The target was methylated-DNA--protein-cysteine methyltransferase from Alphaproteobacteria.

Target sequence: MNVCITWFSLPSPVGVLTVYAINNALSALEWGRAPKCKKKPAKVLSGAYEQLEAYFTHKRRHFDLNLAPAGTQFQISVWKAIDKVPYGETRTYGYIAKKLKSSARAVGTACAYNPLPIIIPCHRILGSGGQMTGYSGGAGVETKAQLLHLEGVNLV

Starting binder sequence: MIFRREKGGYRFIAFPAPIKENPDNRFYLFLLFFKDDEVKLYKPEPVPKEKLKEVVKELFEKFAKE

Predicted structure:
């Protein structure tokens, strides 16, 4: 398989983010600065940079980017369902599980494996009763709370 | 699925990527090893989903000793 991986790093209110693209589709977002990519960045990365900056400055509420997160068929179905949760709203793991005829536990595991946090908004998924039960990005639950606060959600 | 580890000024990120013809549910595993301004990309043989965590742990420990 011929693959080309490029990336860029971007400062943000939730820390420095690095976004990776494989063959002009976003495949991963992680916390931390990466050394400057020596290859010419994929065009999708310019879009990701612009849209992430707009998101963090309250100018954009929805991402329109070519995504290629790798996962099982179930994980992909969870991430697609999460992507439908609007900016500034939350849903429970059980709500997502019901839509997919699955369990909240299975959905939570798939959320933890989300390779494109923020862009696929798993921070908008809470436990029953509005509990913040975990977050695999940045400073964990603290970062999840920051993202929700940025979106106008203060019920953590 | 993203696997991350950081120790002693080293940072690792590993993430799977799909294989076009994948009857055995295997994934390419891209492992990026960062030290200062150096970057090394390591792409091992495709790995079954259930072994991803174990393989990443083994590779991280191997590179962390170098």
């Amino acid at each position: 398989m011929n693959v080309c991986i490029t990336w860029f790093s971007l400062p943000s209110p939730v820390g420095v983010l690095t976004v990776y693209a494989i063959n002009n589709a976003l495949s991963a977002l992680e916390w931390g600065r990466a050394p400057k990519c020596k290859k010419k960045p994929a065009k999708v990365l310019s879009g990701a940079y612009e849209q992430l900056e707009a998101y963090f400055t309250h100018k954009r509420r929805h991402f329109d980017l070519n995504l290629a997160p790798a996962g099982t068929q179930f994980q992909i179905s969870v991430w697609k369902a999460i992507d439908k949760v609007p900016y500034g709203e939350t849903r429970t793991y059980g709500y997502i599980a019901k839509k997919l005829k699955s369990s909240a536990r299975a959905v939570g595991t798939a959320c933890a494996y989300n390779p494109l946090p923020i862009i696929i908004p798993c921070h908008r998924i809470l436990g029953s009763g509005g509990q913040m039960t975990g977050y695999s990005g940045g400073a964990g639950v603290e970062t999840k709370a920051q993202l929700l606060h940025l979106e106008g959600v203060n019920l953590v | 699925m993203i696997f991350r580890r950081e120790k002693g000024g080293y940072r690792f990120i590993a993430f799977p990527a799909p294989i076009k013809e994948n009857p055995d549910n295997r994934f390419y595993l891209f492992l990026l090893f960062f030290k200062d301004d150096e970057v090394k990309l390591y792409k091992p043989e495709p790995v079954p989903k259930e072994k991803l965590k174990e393989v990443v742990k083994e590779l991280f420990e191997k590179f962390a000793k170098e």

No experiment stands behind the structures or binding outcomes described here; all are computed predictions.

The first step, R11F+F34I, was a predicted loss for binding. It replaced a charged side chain on the binder's second strand and an aromatic one on its third. Neither the variant nor the starting design could be placed reliably on the target, so no contacts explained the difference.

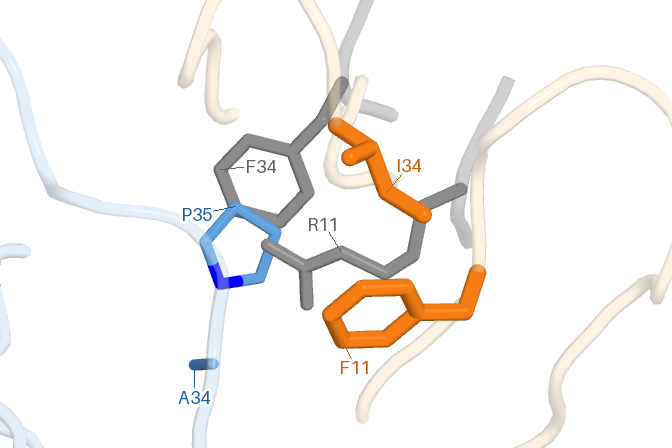
R11F+F34I near target A34 and P35, with the old binder laid onto the new pose, old side chains in gray, new ones in orange and target residues in blue. Throughout, dashed lines are the polar contacts of just the one model drawn; the text counts only contacts that most of the models share.

In the F15Y+L32P variant, the modelled association was weaker than in the running best, still the starting design. The pose remained uncertain. Proline lacks a backbone amide hydrogen and may have disturbed the third strand.

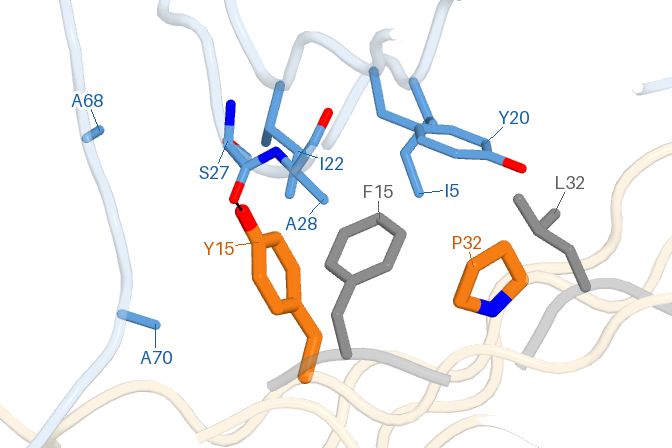
F15Y+L32P with target I5, Y20, I22 and A28.

For the F3V+R4T+P16M variant, the predicted strength of binding shrank. These mutations in the first two strands again yielded no dependable pose to interpret.

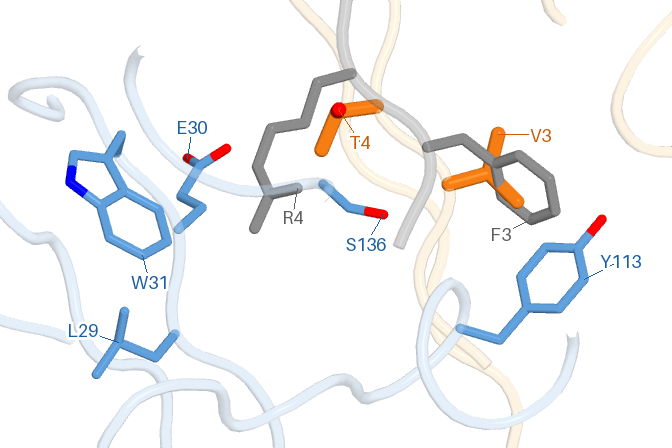
F3V and R4T with target E30, W31 and Y113.

The calculation for P16L+F33V gave much tighter binding, and this variant became the running best. A defined pose emerged, although binder L16 only grazed target I22 and A70, and V33 made no lasting contact. Removing a proline and adding a strand-favoring valine may have steadied the binder's sheet, but their contributions were not separated.

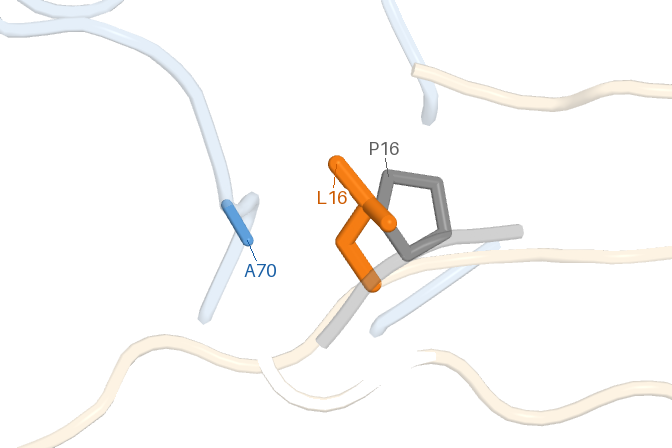
P16L beside target A70.

Checked in silico, R11K+F27A+F30H looked like a major downgrade, with no reliable pose. In the running best, R11 hydrogen-bonded to the backbone of target R33, F27 lay against target A70 and G71, and F30 covered target V3, I5 and I22. Shrinking one ring and making the other polar probably sacrificed hydrophobic packing.

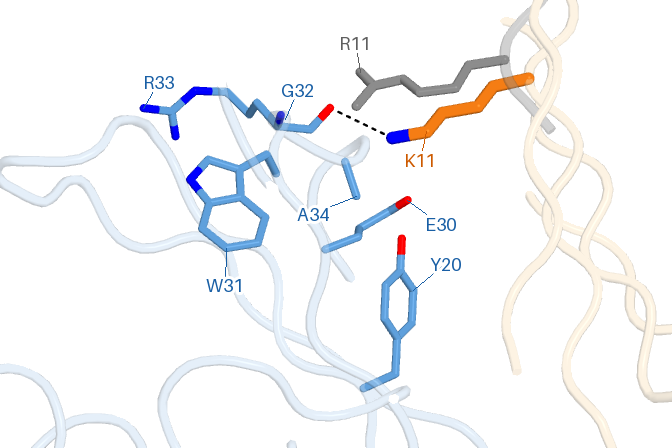
R11K with target E30, G32 and R33.

R4E+D36S was a large predicted loss for binding, and the pose became uncertain. Binder R4 had formed a salt bridge with target E30, whereas D36, in a loop, had only brushed target P35. Placing a negative charge beside E30 was the likelier cause.

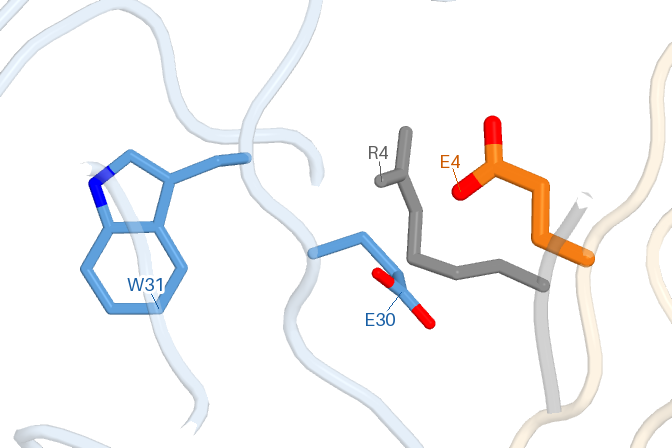
R4E with target E30 and W31.

In the M1R+R11M+F15Y variant, the modelled association was far weaker than in the running best, and no clear pose survived. Binder M1 had rested on target Y113 and shared a backbone hydrogen bond with it, R11 had bonded to the target backbone, and F15 had contacted target I5, Y20, I22, S27 and A28. Changing the charge or polarity at any of these sites could have been responsible.

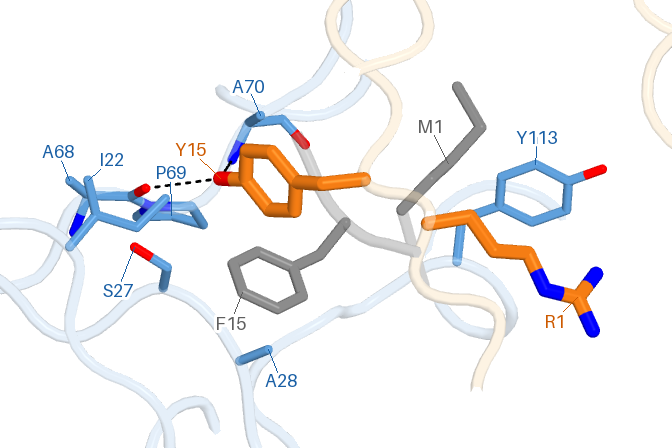
M1R and F15Y with target I22, A28 and Y113.

For the F15A+Y28R variant, predicted binding fell sharply and the binder lost its defined placement. Alanine left little to cover the target strands beneath F15, while arginine replaced a ring that had leaned on the target's M1. Both plausibly cost nonpolar contact.

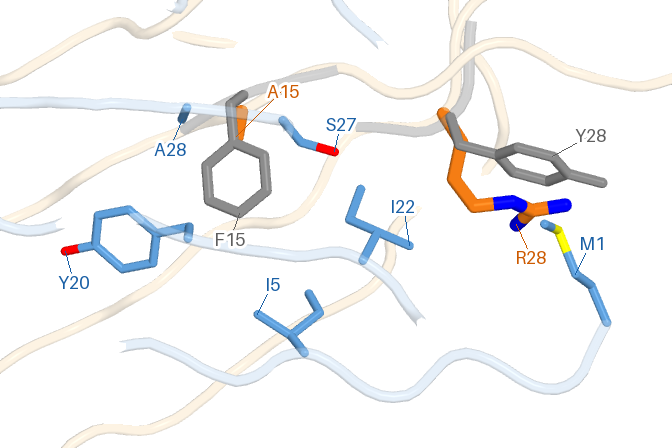
F15A+Y28R, laid onto the earlier design's pose, with target M1, I5, Y20 and I22.

Tighter binding was computed for F15V+E45I, which became the running best. Binder V15 kept only target I5 and Y20 from the phenylalanine's partners, and I45 stayed clear of the target, as E45 had. Elsewhere, binder A17, P18 and V39 gained packing with target I22, A68 and P35, respectively, while the backbone bond to target Y113 and some packing on target P115 and E30 were lost. Valine, smaller than phenylalanine but more substantial than alanine, may have let the sheet settle differently.

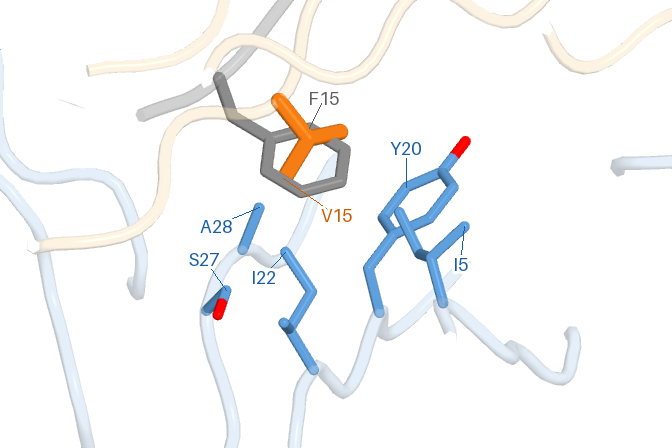
F15V with target I5, Y20, I22, S27 and A28.

In silico, I13F+A17F looked like a severe downgrade and gave no trustworthy pose. Binder I13 had skimmed target Y20 and E30, and A17 had sat against target I22. The second strand probably lay too close to the target to accommodate both new rings.

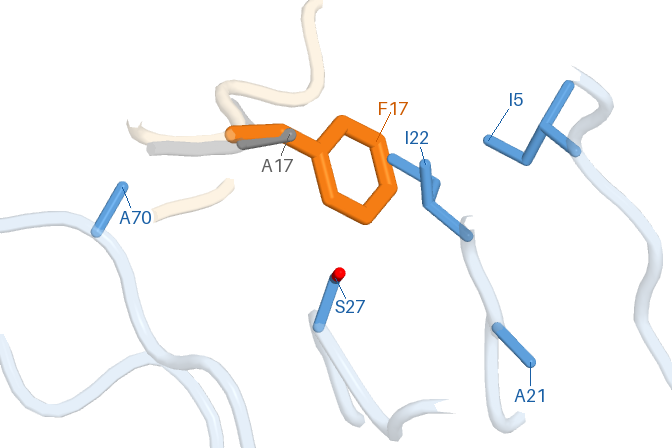
A17F, laid onto the earlier design's pose, with target I5, I22 and A70.

I13G+F30V+L32R was a heavy predicted loss for binding, again without a settled pose. Glycine removed the side chain near target Y20 and E30, valine reduced the cover over target V3, I5 and I22, and arginine put a charge where leucine had met target W7 and Y20. Together they probably dismantled the hydrophobic center of the interface.

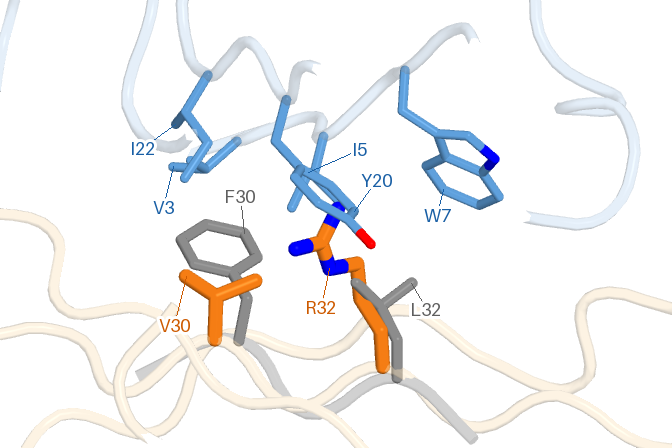
F30V and L32R, laid onto the earlier design's pose, with target V3, I5, W7, Y20 and I22.

In the D37M+L41T variant, the modelled association was about as strong as in the running best, which was retained. Binder position 37 still only grazed target P35. T41, on the fourth strand, met target W7 instead of I5, while binder L32 picked up I5, perhaps compensating.

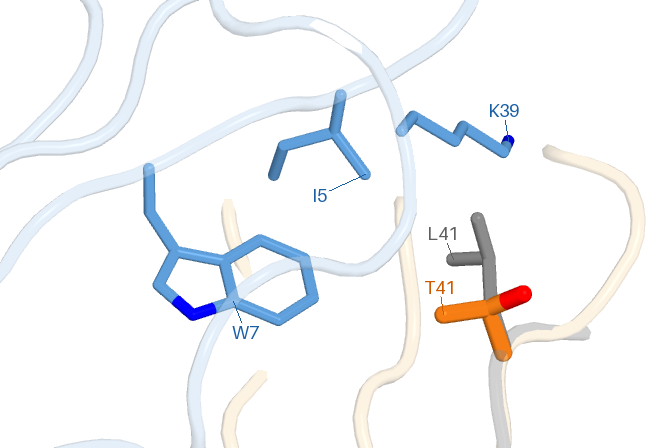
L41T with target I5, W7 and K39.

For the L32W+L41A variant, predicted binding dropped steeply and the pose became unreliable. Binder L32 had fitted against target W7 and Y20, and L41 against target I5. Tryptophan may have crowded the aromatic pair, and alanine may have been too short to fill the space that threonine could.

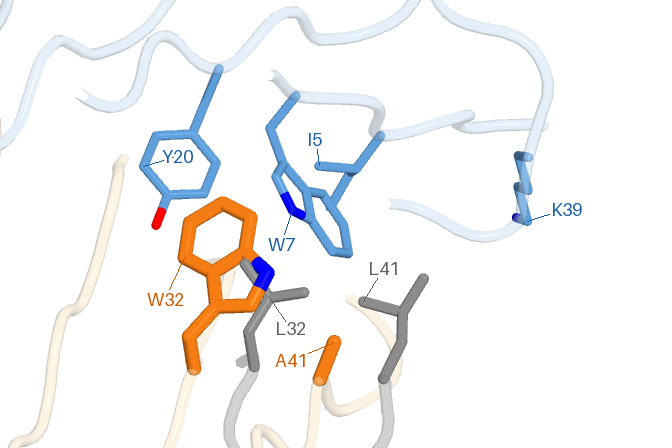
L32W+L41A with target I5, W7 and Y20.

V39M+K49L was computed to bind more tightly and became the running best. Binder M39 kept valine's contacts with target W7 and P35, while L49, in the binder's helix, settled against target T72, which lysine had scarcely reached. Binder M1 gained target G71 and Q75, and I2 traded target A28 for P115. Added nonpolar packing apparently outweighed the loss of binder R11's salt bridge to target E30 and P18's contact with target A68.

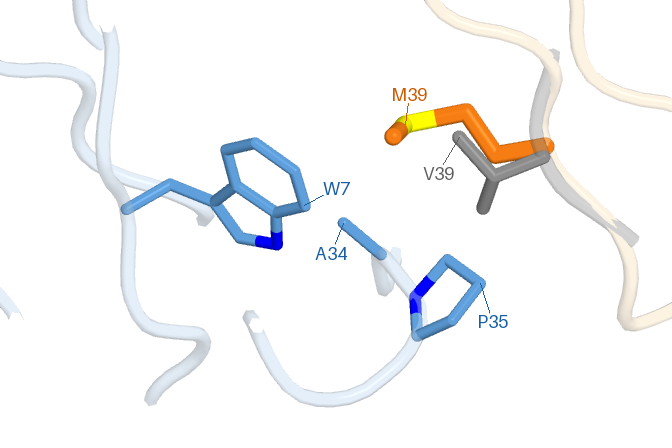
V39M with target W7, A34 and P35, the old binder laid onto the new pose.

Checked in silico, E38D+L41F+K53R looked like a major downgrade. Binder D38 still brushed target P35, F41 still met target I5, and R53 added packing and a hydrogen bond with target Y113, which lysine had only skimmed. Binder M1 lost target Q75, while P18 regained target A68. These contacts did not explain so large a decline.

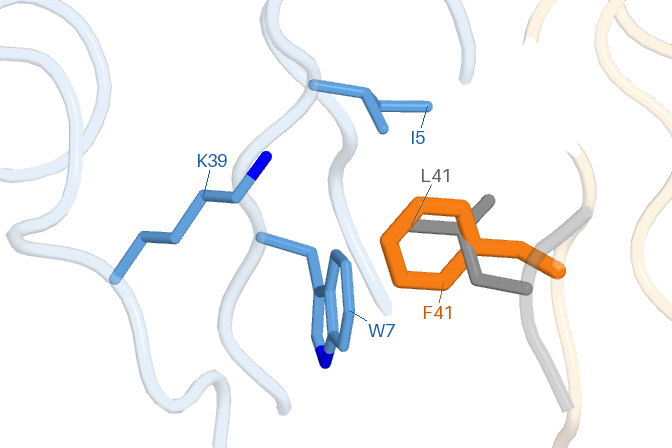
L41F with target I5, W7 and K39.

D24Y+F34M+P46I was a predicted gain for binding and became the running best. Binder D24, in a loop, had made no lasting contact, but Y24 lay across target T72, Q73 and I76. M34 kept target A34 and added P35, and I46 reached the target's M1, as proline had not. Binder R11 recovered its salt bridge with target E30 while losing a hydrogen bond to the backbone of target W31. All three mutations extended the packing, so the benefit may have been shared.

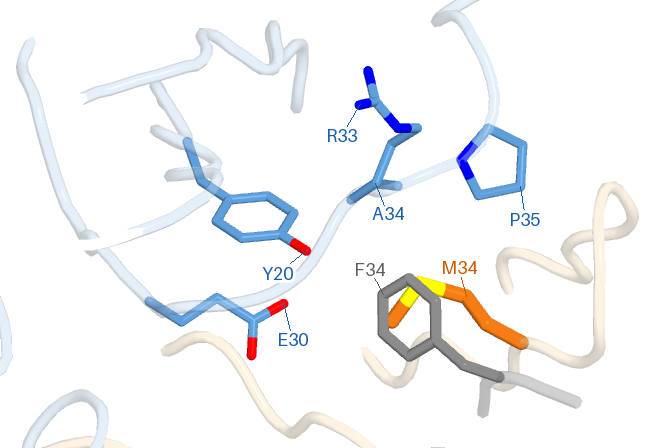
F34M with target Y20, E30, A34 and P35.

In the I13V+K43E variant, the modelled association roughly matched that of the running best, which stayed in place. Binder V13 lay against target E30 as isoleucine had, and loop position 43 remained out of contact, which probably explained why its charge could be reversed. Binder R11 regained its bond to the backbone of target W31 without evident benefit.

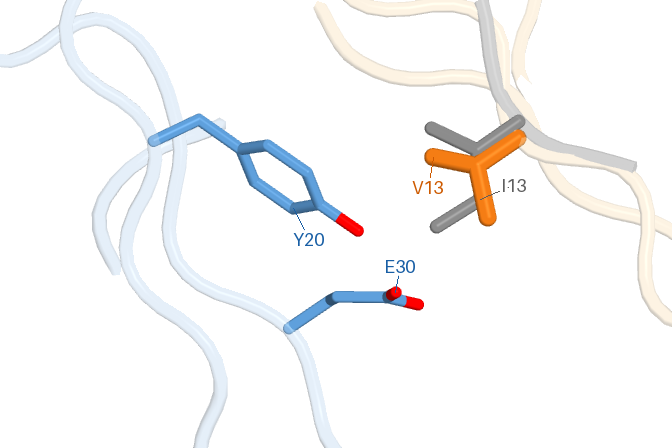
I13V with target Y20 and E30.

For the K35H+K53R variant, predicted binding held about level, and the mutations were not kept. Binder position 35 made no lasting contact with either side chain. R53 again rested on and hydrogen-bonded to target Y113, suggesting that this contact added little and that the earlier decline with K53R owed more to L41F or E38D.

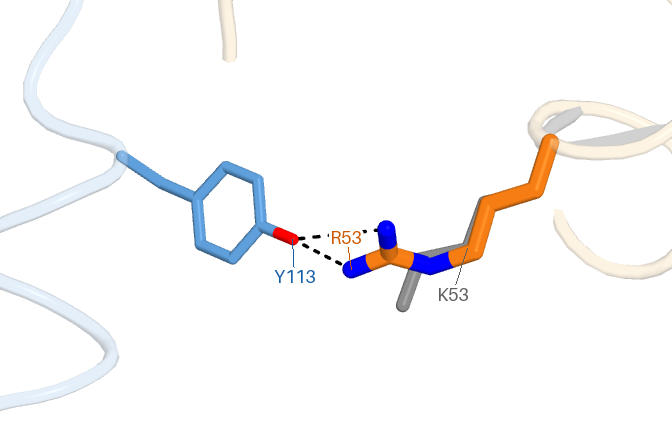
K53R beside target Y113.

The best design overall carried F15V+P16L+D24Y+F33V+F34M+V39M+E45I+P46I+K49L. It was predicted to bind far better than the starting design, with a confidently modelled interface.

Final binder sequence: MIFRREKGGYRFIAVLAPIKENPYNRFYLFLLVMKDDEMKLYKPIIVPLEKLKEVVKELFEKFAKE

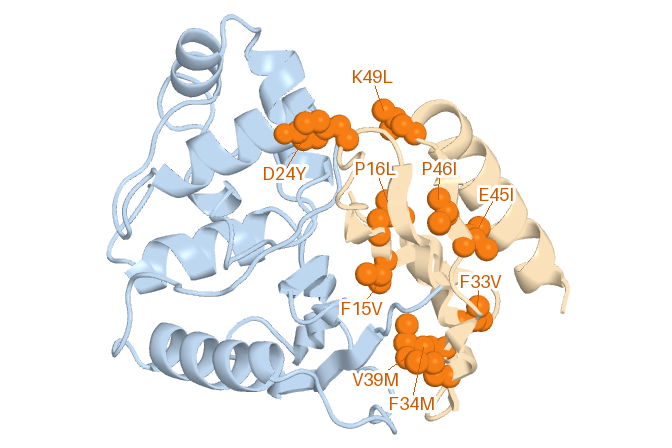
The final complex, with the target in pale blue, the binder in pale orange and side chains that differ from the start as orange spheres.

The predictions favored a binder sheet presenting well-fitted hydrophobic side chains to target V3, I5, W7, Y20 and I22. On the binder, this meant valine at 15, a small residue at 17, phenylalanine at 30 and leucine at 32, with isoleucine or valine at 13 and leucine or threonine at 41. Around that center, they favored methionines at 34 and 39 near target P35, aromatic rings at 24 and 27 and leucine at 49 along the target's A70 to I76 segment, and isoleucine at 46 against the target's M1. Binder R11 supplied a salt bridge to target E30 and a hydrogen bond to the backbone of target R33.

The predictions disfavored variants with proline in the binder's central strands, larger rings at 13, 17, 32 or 41, small or polar replacements at 30, a charge at 32, or an acidic residue facing target E30. Because every step combined mutations, these preferences remain inferences rather than isolated effects.